Antibody variants against the OCT domain of GTPase Obg

The target is the OCT domain of GTPase Obg from Pseudothermotoga lettingae: TKIEERFDFEIKKTQDGFEICGEQIDKWLSRYSLEQKDALERFLDTLERNGLSEKLKQMGAHDGDTVWIGQYSFEYKE

The starting antibody Fv is: VH: QVQLVQSGAEVKKPGASVKVSCKASGYTSTNHAINWMRQAPGQGLEWMGWIYASTGATTYADKFQGRVTFTLDTSISTAYMELSRLRSDDTAVYYCARIKASTHAGVFAYWGQGTLVTVSS VL: DVVMTQSPLSLPVTLGQPASISCRSSQSLLTEGGNNYLHWYLQKPGQSPQLLIYLVSNRASGVPDRFSGSGSGTDFTLKISRVEAEDVGVYYCMQDYYGPYTFGQGTKLEIK

Predicted starting complex, target first:
């Protein structure tokens, strides 16, 4: 039986919003060339399952704040 | 407001190299990619690749792999594109572009003014 | 590579009349999440390209509501409900679903 690996990430508040970072984030960005948007969307879903929105809320994110992952940006929604 | 200012026009001979700069101002985020495009005279736009400011990671379109190098000097917020072994069909306006922070997709909302590179014998 | 094919390539229009530009991709741009990664740019004479529409139908900041986009999968359309003089330029569709990112050939809109 395959055990689901916990996906760790950090969030930094910057002048431009919030930046998602960490060793596993860097590994994913380097492995996936970001040439296919399905892969990006699945990656974001993985981050959400690992508490992305909850962590952002705890750090003071509000509707419309920008969240950065690599060269991609998204709006935070409560 | 984000501004991208590129270096001036260049005239080169076949076989030479050219290095185009793209200086960013307006804010200092390190999590943005700089994309490079070109547009031959009377032709459409062609994506060349990108460099990610935070890590220096690069992706090059296959057509340019082996001839193009993207670099950064983060101390002066400047990205560079160097294209080597120039041919006459490399004559084009070269653009740098950045993603708009407020979009859901990584789309090019900020463009440099363009740098004309002319390759002639 | 994903080939983006625009029609028409030249579009003379009378001021105040509607205009329509077609863009077709050689592969679907639709993700499992329901997003179509298709964008529209306008390059006015002597200027750099500027973003008009992203993800098919979302107008970029400052773009008038006479511009609209529609479509899904492989077929997309940009419409201008009433063409104004400032709309002159070359319109490009662009996909960033698959690398390398690719643009259509462009549609030159002119006032006749």
């Amino acid at each position: 039986t395959k055990i689901e690996e916990r996906f760790d990430f950090e969030i930094k508040k910057t002048q431009d919003g919030f930046e998602i970072c960490g060793e596993q984030i860097d590994k994913w960005l380097s492995r996936y060339s970001l040439e296919q948007k399905d892969a990006l969307e699945r990656f974001l879903d993985t981050l959400e399952r690992n508490g992305l929105s909850e962590k952002l809320k705890q750090m003071g994110a509000h509707d419309g704040d920008t969240v950065w992952i690599g060269q991609y940006s998204f709006e935070y929604k409560e | 407001q984000v501004q991208l200012v590129q270096s001036g026009a260049e005239v080169k001979k076949p076989g030479a190299s050219v290095k185009v700069s793209c200086k960013a101002s307006g804010y200092t985020s390190t999590n943005h990619a700089i994309n490079w495009m070109r547009q031959a005279p009377g032709q459409g736009l062609e994506w060349m690749g990108w460099i990610y400011a935070s890590t220096g990671a690069t992706t090059y379109a296959d057509k340019f792999q082996g001839r193009v190098t993207f670099t950064l000097d983060t101390s002066i917020s400047t990205a560079y594109m160097e294209l080597s072994r120039l041919r006459s069909d490399d004559t084009a306006v070269y653009y740098c572009a950045r993603i708009k922070a407020s979009t859901h997709a990584g789309v090019f909302a900020y463009w440099g003014q363009g740098t004309l590179v002319t390759v002639s014998s | 590579d994903v080939v983006m094919t625009q029609s028409p390539l030249s579009l003379p229009v009378t001021l105040g009349q509607p205009a329509s530009i077609s863009c077709r991709s050689s592969q679907s741009l639709l993700t499992e999440g329901g997003n179509n990664y298709l964008h529209w740019y306008l390059q006015k004479p002597g200027q750099s390209p500027q973003l008009l529409i992203y993800l098919v139908s979302n107008r970029a900041s400052g773009v008038p509501d006479r511009f609209s986009g529609s479509g899904s999968g492989t077929d997309f359309t940009l419409k201008i409900s009433r063409v104004e003089a400032e709309d002159v330029g070359v319109y490009y569709c662009m996909q960033d679903y698959y690398g390398p990112y690719t643009f259509g050939q462009g549609t030159k809109l002119e006032i006749k």

All structures and binding effects here are computed predictions, and nothing has been measured experimentally.

The first variant is H:N31M (H: and L: mark the heavy and light chains, each numbered sequentially; target residues have no prefix). H:N31, in CDR-H1, rests against E19 and W68. Predicted binding is unchanged, so the starting design remains the parent. Methionine finds no steady partner, while H:T28 gains a hydrogen bond to D16. The asparagine's contacts seem easy to replace.

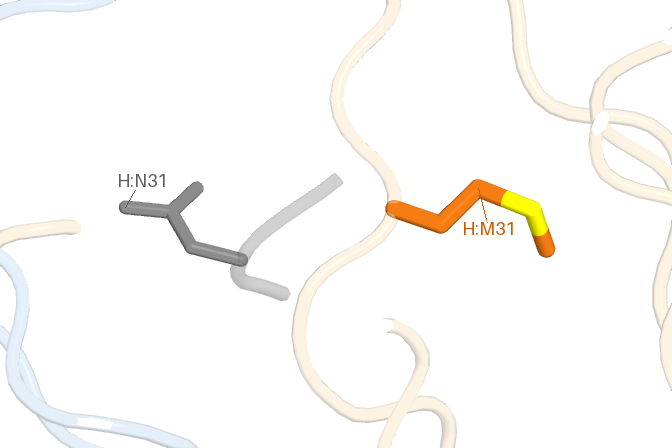
H:N31M with the old binder overlaid on the new pose, the old side chain gray and the new one orange; target residues, blue in close-ups, are too distant to appear here. Here and below, any dashes link polar atoms that lie close in one sampled model; the discussion ignores those that don't recur across predictions.

Next come H:T103Q and L:T31K. H:T103, in CDR-H3, hydrogen bonds through its backbone to S73, while L:T31, in CDR-L1, lies against helix residues K37, D38 and E41 and hydrogen bonds to E41. Predicted binding is greatly reduced, and the pair is dropped. The pose is too uncertain to interpret. A lysine might crowd the helix and repel K37, but neither mutation is isolated.

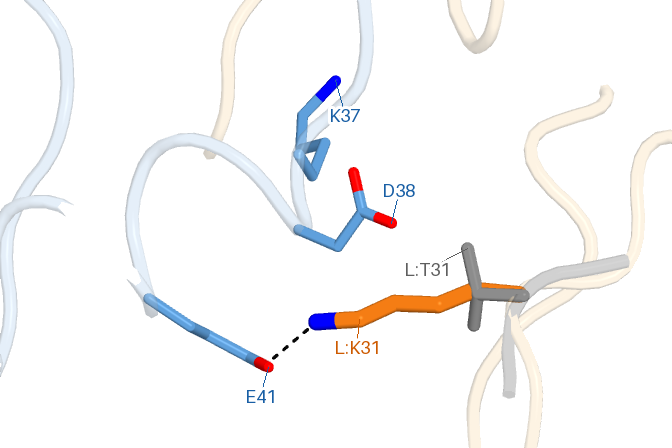
L:T31K near K37, D38 and E41, with the old binder overlaid on the new pose.

L:Y97A shortens a CDR-L3 tyrosine that contacts Q36 and K37 and hydrogen bonds to D38. It is expected neither to help nor to hurt, and the parent stays. Alanine retains the main-chain hydrogen bond with K37, suggesting that the backbone matters more here than the ring.

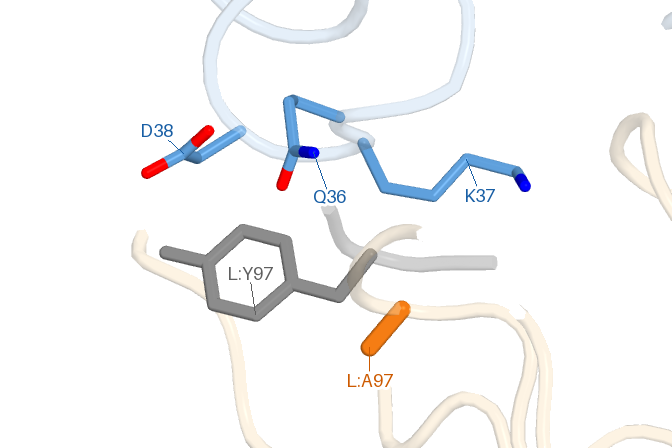
L:Y97A beside Q36, K37 and D38.

H:H104L is paired with L:G33K. The CDR-H3 histidine only grazes S73, and the CDR-L1 glycine offers a backbone hydrogen bond to E41. This variant is a far better predicted binder and becomes the parent. H:L104 settles against L40, L44 and F74, with its backbone bonded to K37 and S73. L:K33 lies along E41 and forms a salt bridge with D45. Covering the hydrophobic patch between helix and strand probably contributes, as may pairing with the helix's acidic face, though this variant cannot separate the two.

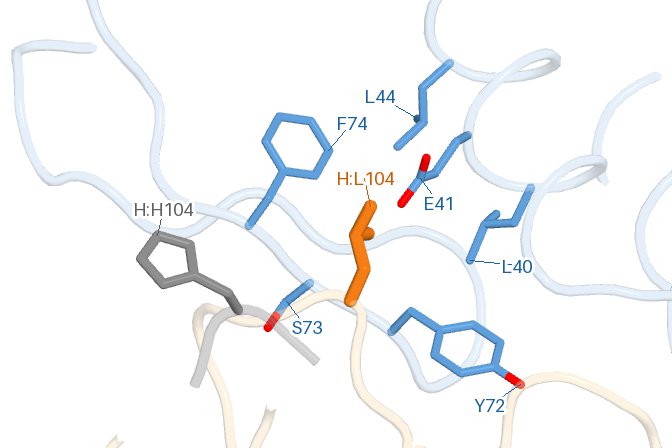
H:H104L among L40, E41, L44, Y72, S73 and F74, with the old binder overlaid on the new pose.

Another variant combines H:S102G, H:G106N and L:Y97A. H:S102 hydrogen bonds to T66 and S73 and touches E75, H:G106 skims K37 and Y72, and L:Y97 still meets Q36, K37 and D38. Predicted binding stays about level, and none is kept. H:G102 and L:A97 preserve their backbone bonds, while H:N106 hardly reaches the target. The side chains removed appear dispensable.

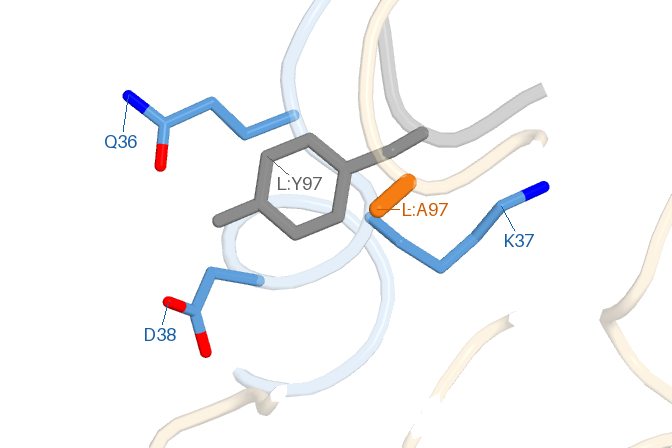
L:Y97A in the triple variant, with Q36, K37 and D38.

H:N31R replaces an asparagine that now only brushes E19. The result is an equivalent predicted binder, so the parent stands. Arginine forms salt bridges with E19 and D26, touches C21 and G70, and shares a main-chain bond with Q71. These contacts do not explain the flat result, although the cost of desolvating and ordering a long charged side chain could offset them.

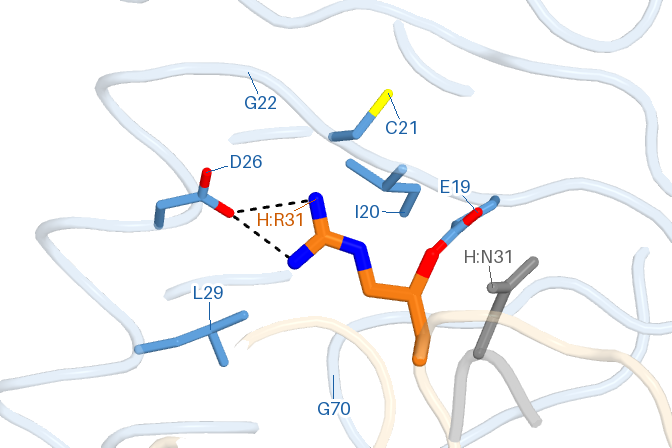
H:N31R with E19, I20, C21, G22, D26, L29 and G70.

H:S102G and L:Y97A then appear as a pair, replacing the serine beside T66 and E75 and the tyrosine beside Q36 and D38. Predicted binding is essentially unchanged, as is the parent. The backbone bonds to S73 and K37 again survive, and are probably what these positions mainly supply.

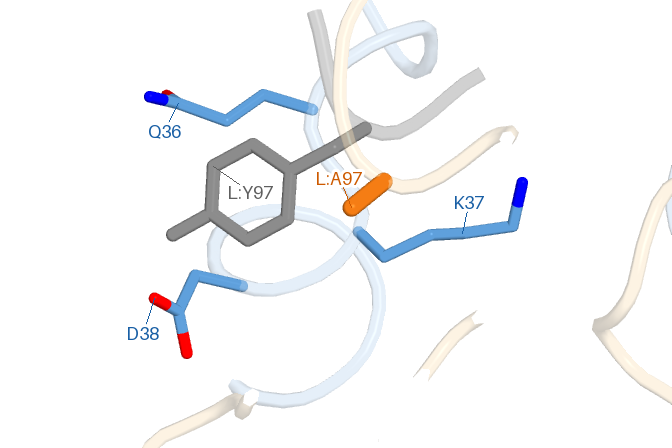
L:Y97A in the double variant, with Q36, K37 and D38.

L:Y97A is next combined with L:G99S. The tyrosine spans Q36 to D38, and the nearby glycine lies just within reach of L34 and E35. The pair is predicted to diminish binding and is set aside. L:A97 keeps its backbone bond and L:S99 gains a hydrogen bond to the S33 backbone, but H:T59 loses L34. Since L:Y97A is tolerated elsewhere, suspicion falls on the serine, perhaps because the loop needs glycine's small size or flexibility.

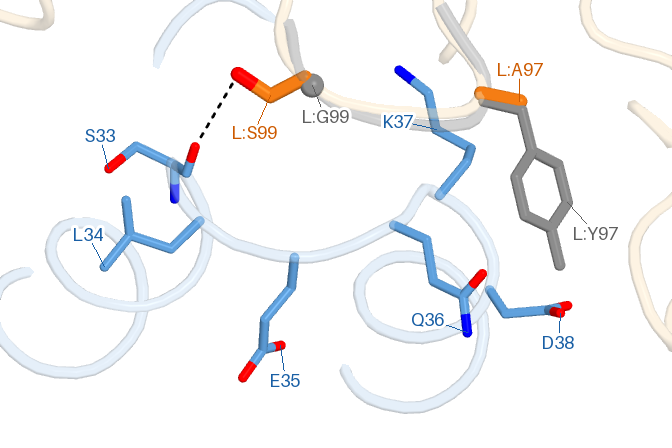
L:Y97A and L:G99S along target residues S33 to D38.

H:A101R, H:L104S and L:G99H change the alanine on W68, the leucine on L40, L44 and F74, and the glycine near L34. Together they are predicted to destabilize the complex severely, and are not kept. The pose shifts. H:R101 forms a salt bridge with E19 and L:H99 bonds to the backbone of S33 and L34, but H:S104 holds only its backbone bond to S73. Uncovering the hydrophobic patch is a likely cost, though the two bulkier residues may share the blame.

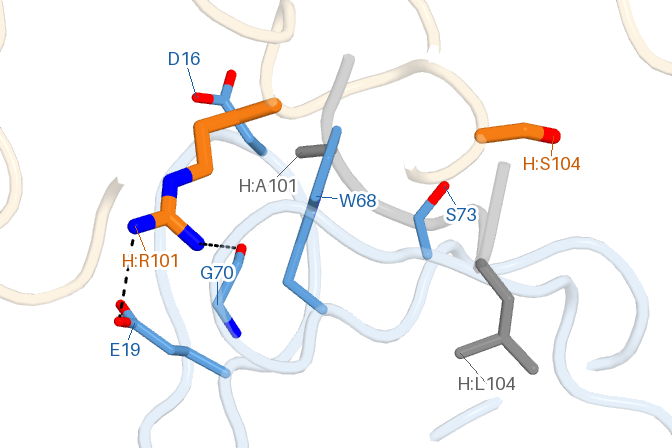
H:L104S and H:A101R with D16, E19, W68, G70 and S73, the old binder overlaid on the new pose.

H:S54K now joins H:S102G and L:Y97A. H:S54, in CDR-H2, scarcely reaches E19, while the other two meet the strand around S73 and the helix around K37, respectively. Predicted binding is slightly improved, and all three mutations enter the parent. H:K54 forms a salt bridge with E19, and the shortened residues keep their backbone bonds. Because the same variant without H:S54K is neutral, the lysine probably supplies the small gain.

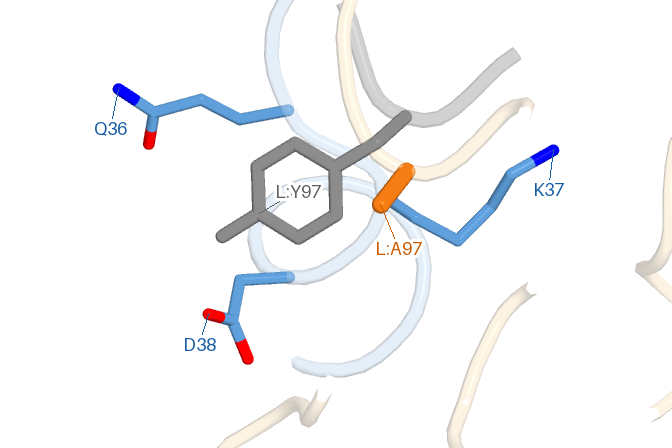
L:Y97A with Q36, K37 and D38.

The next mutations are H:L104I, L:E32Q and L:K33Y. The leucine covers the hydrophobic patch, L:E32 makes a backbone bond to D38 despite their like charges, and L:K33 pairs with D45. There is no appreciable change in predicted binding, so the parent is retained. Isoleucine reproduces the leucine's contacts, and glutamine keeps the D38 bond without the repulsion. Tyrosine lies across E41, R42 and D45 and hydrogen bonds to D45. Each looks like a workable substitute, although opposing effects could cancel.

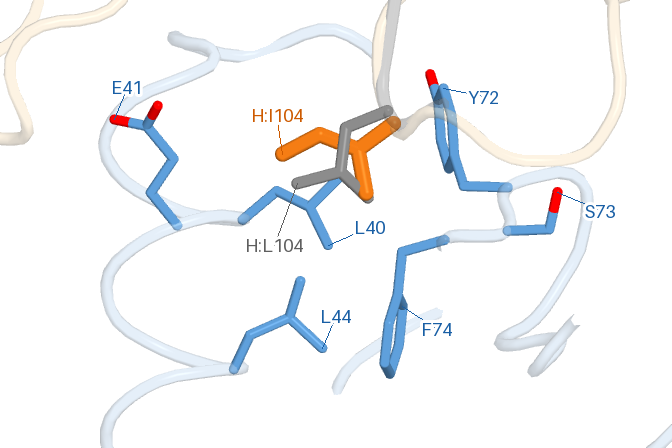
H:L104I among L40, E41, L44, Y72, S73 and F74.

L:Y37P replaces a CDR-L1 tyrosine that leans on K37 and E41 and hydrogen bonds to E41. This is a poorer predicted binder and is discarded. Proline still touches K37 but loses E41, and contacts in CDR-H1 rearrange. The missing hydroxyl probably matters, and proline may also strain the local backbone.

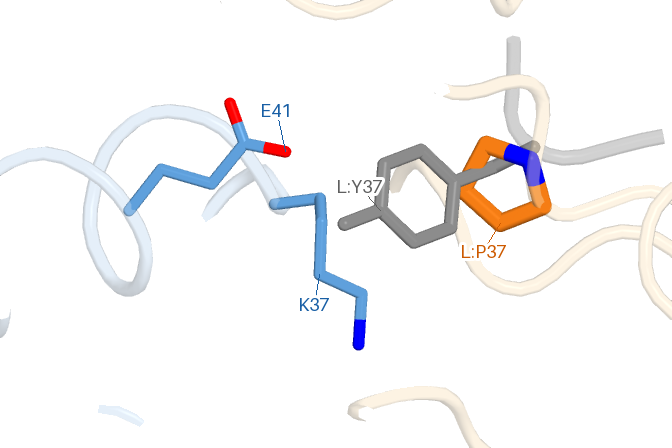
L:Y37P beside K37 and E41.

H:S29H, H:T103L and L:E32K come together. H:S29 hydrogen bonds to D16, while H:T103 and L:E32 bond through their backbones to S73 and D38, respectively. The combination is expected to hurt binding and is not carried forward. H:H29 engages both D16 and W68, and both backbone bonds persist. L:K32, however, trades repulsion from D38 for repulsion from R42, so charge reversal may bring little relief. The loss cannot be assigned to one mutation.

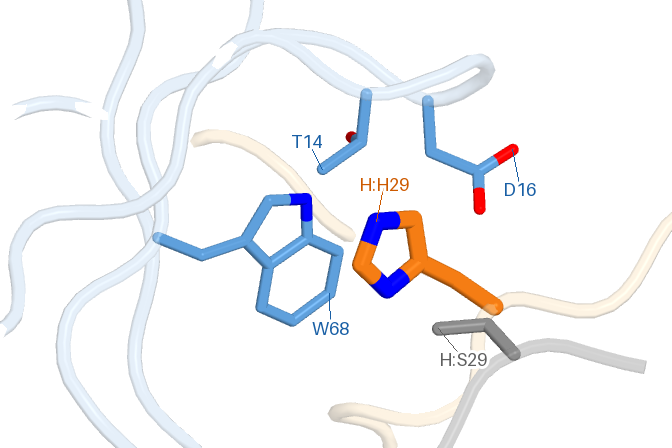
H:S29H with T14, D16 and W68.

H:I99K alters a CDR-H3 residue that touches Q71 in the starting design but has no steady target contact in the parent. It is predicted to boost binding, and this variant becomes the parent. Lysine hydrogen bonds to Q71, although H:Y27 loses its bond to D16. A long side chain with a polar tip plausibly suits the glutamine amide better than isoleucine does.

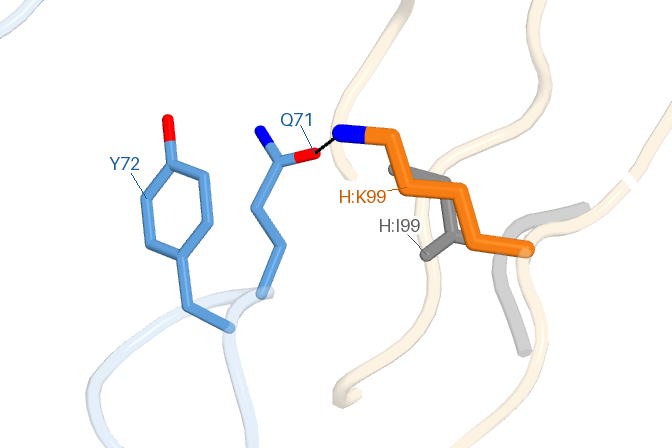
H:I99K beside Q71 and Y72.

H:Y52L is combined with H:L104S. The CDR-H2 tyrosine covers G70 and Q71 and bonds to the G70 backbone, and the leucine sits on L40, L44 and F74. Predicted binding is sharply reduced, and the parent stays. H:L52 retains only Q71, and H:S104 only its main-chain bond with S73. Both losses may count, but both variants containing H:L104S fare very poorly, which suggests that this site needs a sizeable nonpolar side chain.

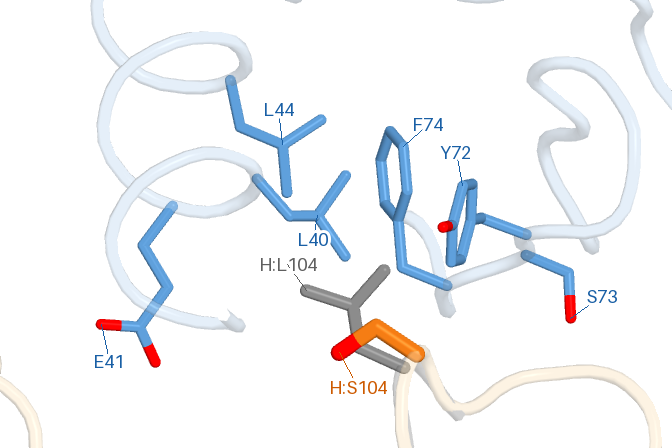
H:L104S with L40, E41, L44, Y72, S73 and F74.

H:T103L, on its own, replaces the threonine whose main chain pairs with S73. It is predicted to destabilize the complex and is not kept. The S73 bond survives and some new polar contacts appear, but H:L104 loses its backbone bond to K37, and H:W47 and H:T59 come away from L34. The local contacts offer no explanation; possibly the beta-branched threonine helps hold CDR-H3 in shape. That would fit the poorer predictions for the earlier combinations with glutamine or leucine here.

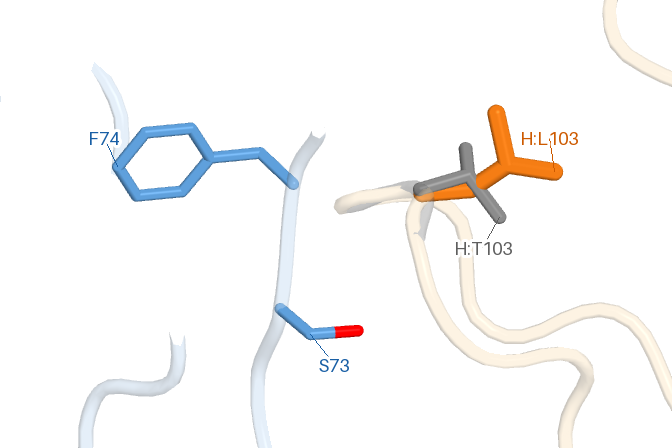
H:T103L beside S73 and F74.

The best design of the series, a far better predicted binder than the start, carries H:S54K, H:I99K, H:S102G, H:H104L, L:G33K and L:Y97A: VH: QVQLVQSGAEVKKPGASVKVSCKASGYTSTNHAINWMRQAPGQGLEWMGWIYAKTGATTYADKFQGRVTFTLDTSISTAYMELSRLRSDDTAVYYCARKKAGTLAGVFAYWGQGTLVTVSS VL: DVVMTQSPLSLPVTLGQPASISCRSSQSLLTEKGNNYLHWYLQKPGQSPQLLIYLVSNRASGVPDRFSGSGSGTDFTLKISRVEAEDVGVYYCMQDAYGPYTFGQGTKLEIK

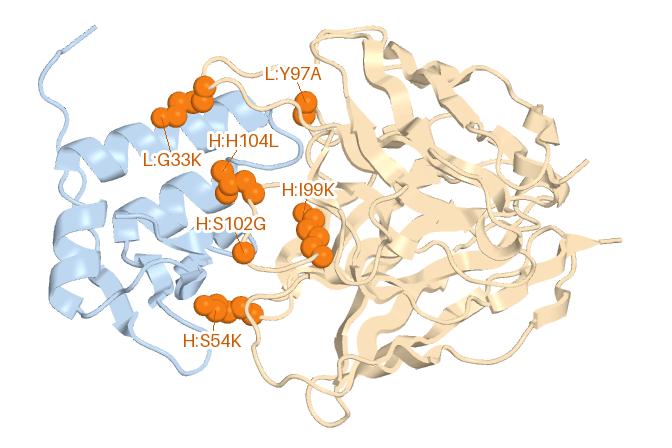
The whole final complex, with the target pale blue, the binder pale orange and the side chains that differ from the start as orange spheres.

The predictions favor a binder that places a branched hydrophobic residue at H:104 against L40, L44 and F74, either leucine or apparently isoleucine. The adjoining backbone pairs with S73, with threonine preferred at H:103. On the helix, the favored designs surround E41 with hydrogen bonds from L:T31, L:N35 and L:Y37, pair L:D96 with K37, and reach D45 from L:33 with lysine or tyrosine. Around the G70 and Q71 loop they keep the aromatic H:W50 and H:Y52 and add a lysine donor at H:99, while lysine at H:54 seems to offer a little more opposite E19.

H:31 tolerates quite different side chains, and H:102 and L:97 can be small because their backbones maintain the contact. The predictions argue against proline at L:37 and leucine at H:103. With less certainty, since these occur only in combinations, they also disfavor serine at H:104, leucine at H:52, lysine at L:31 or L:32, and replacing the glycine at L:99.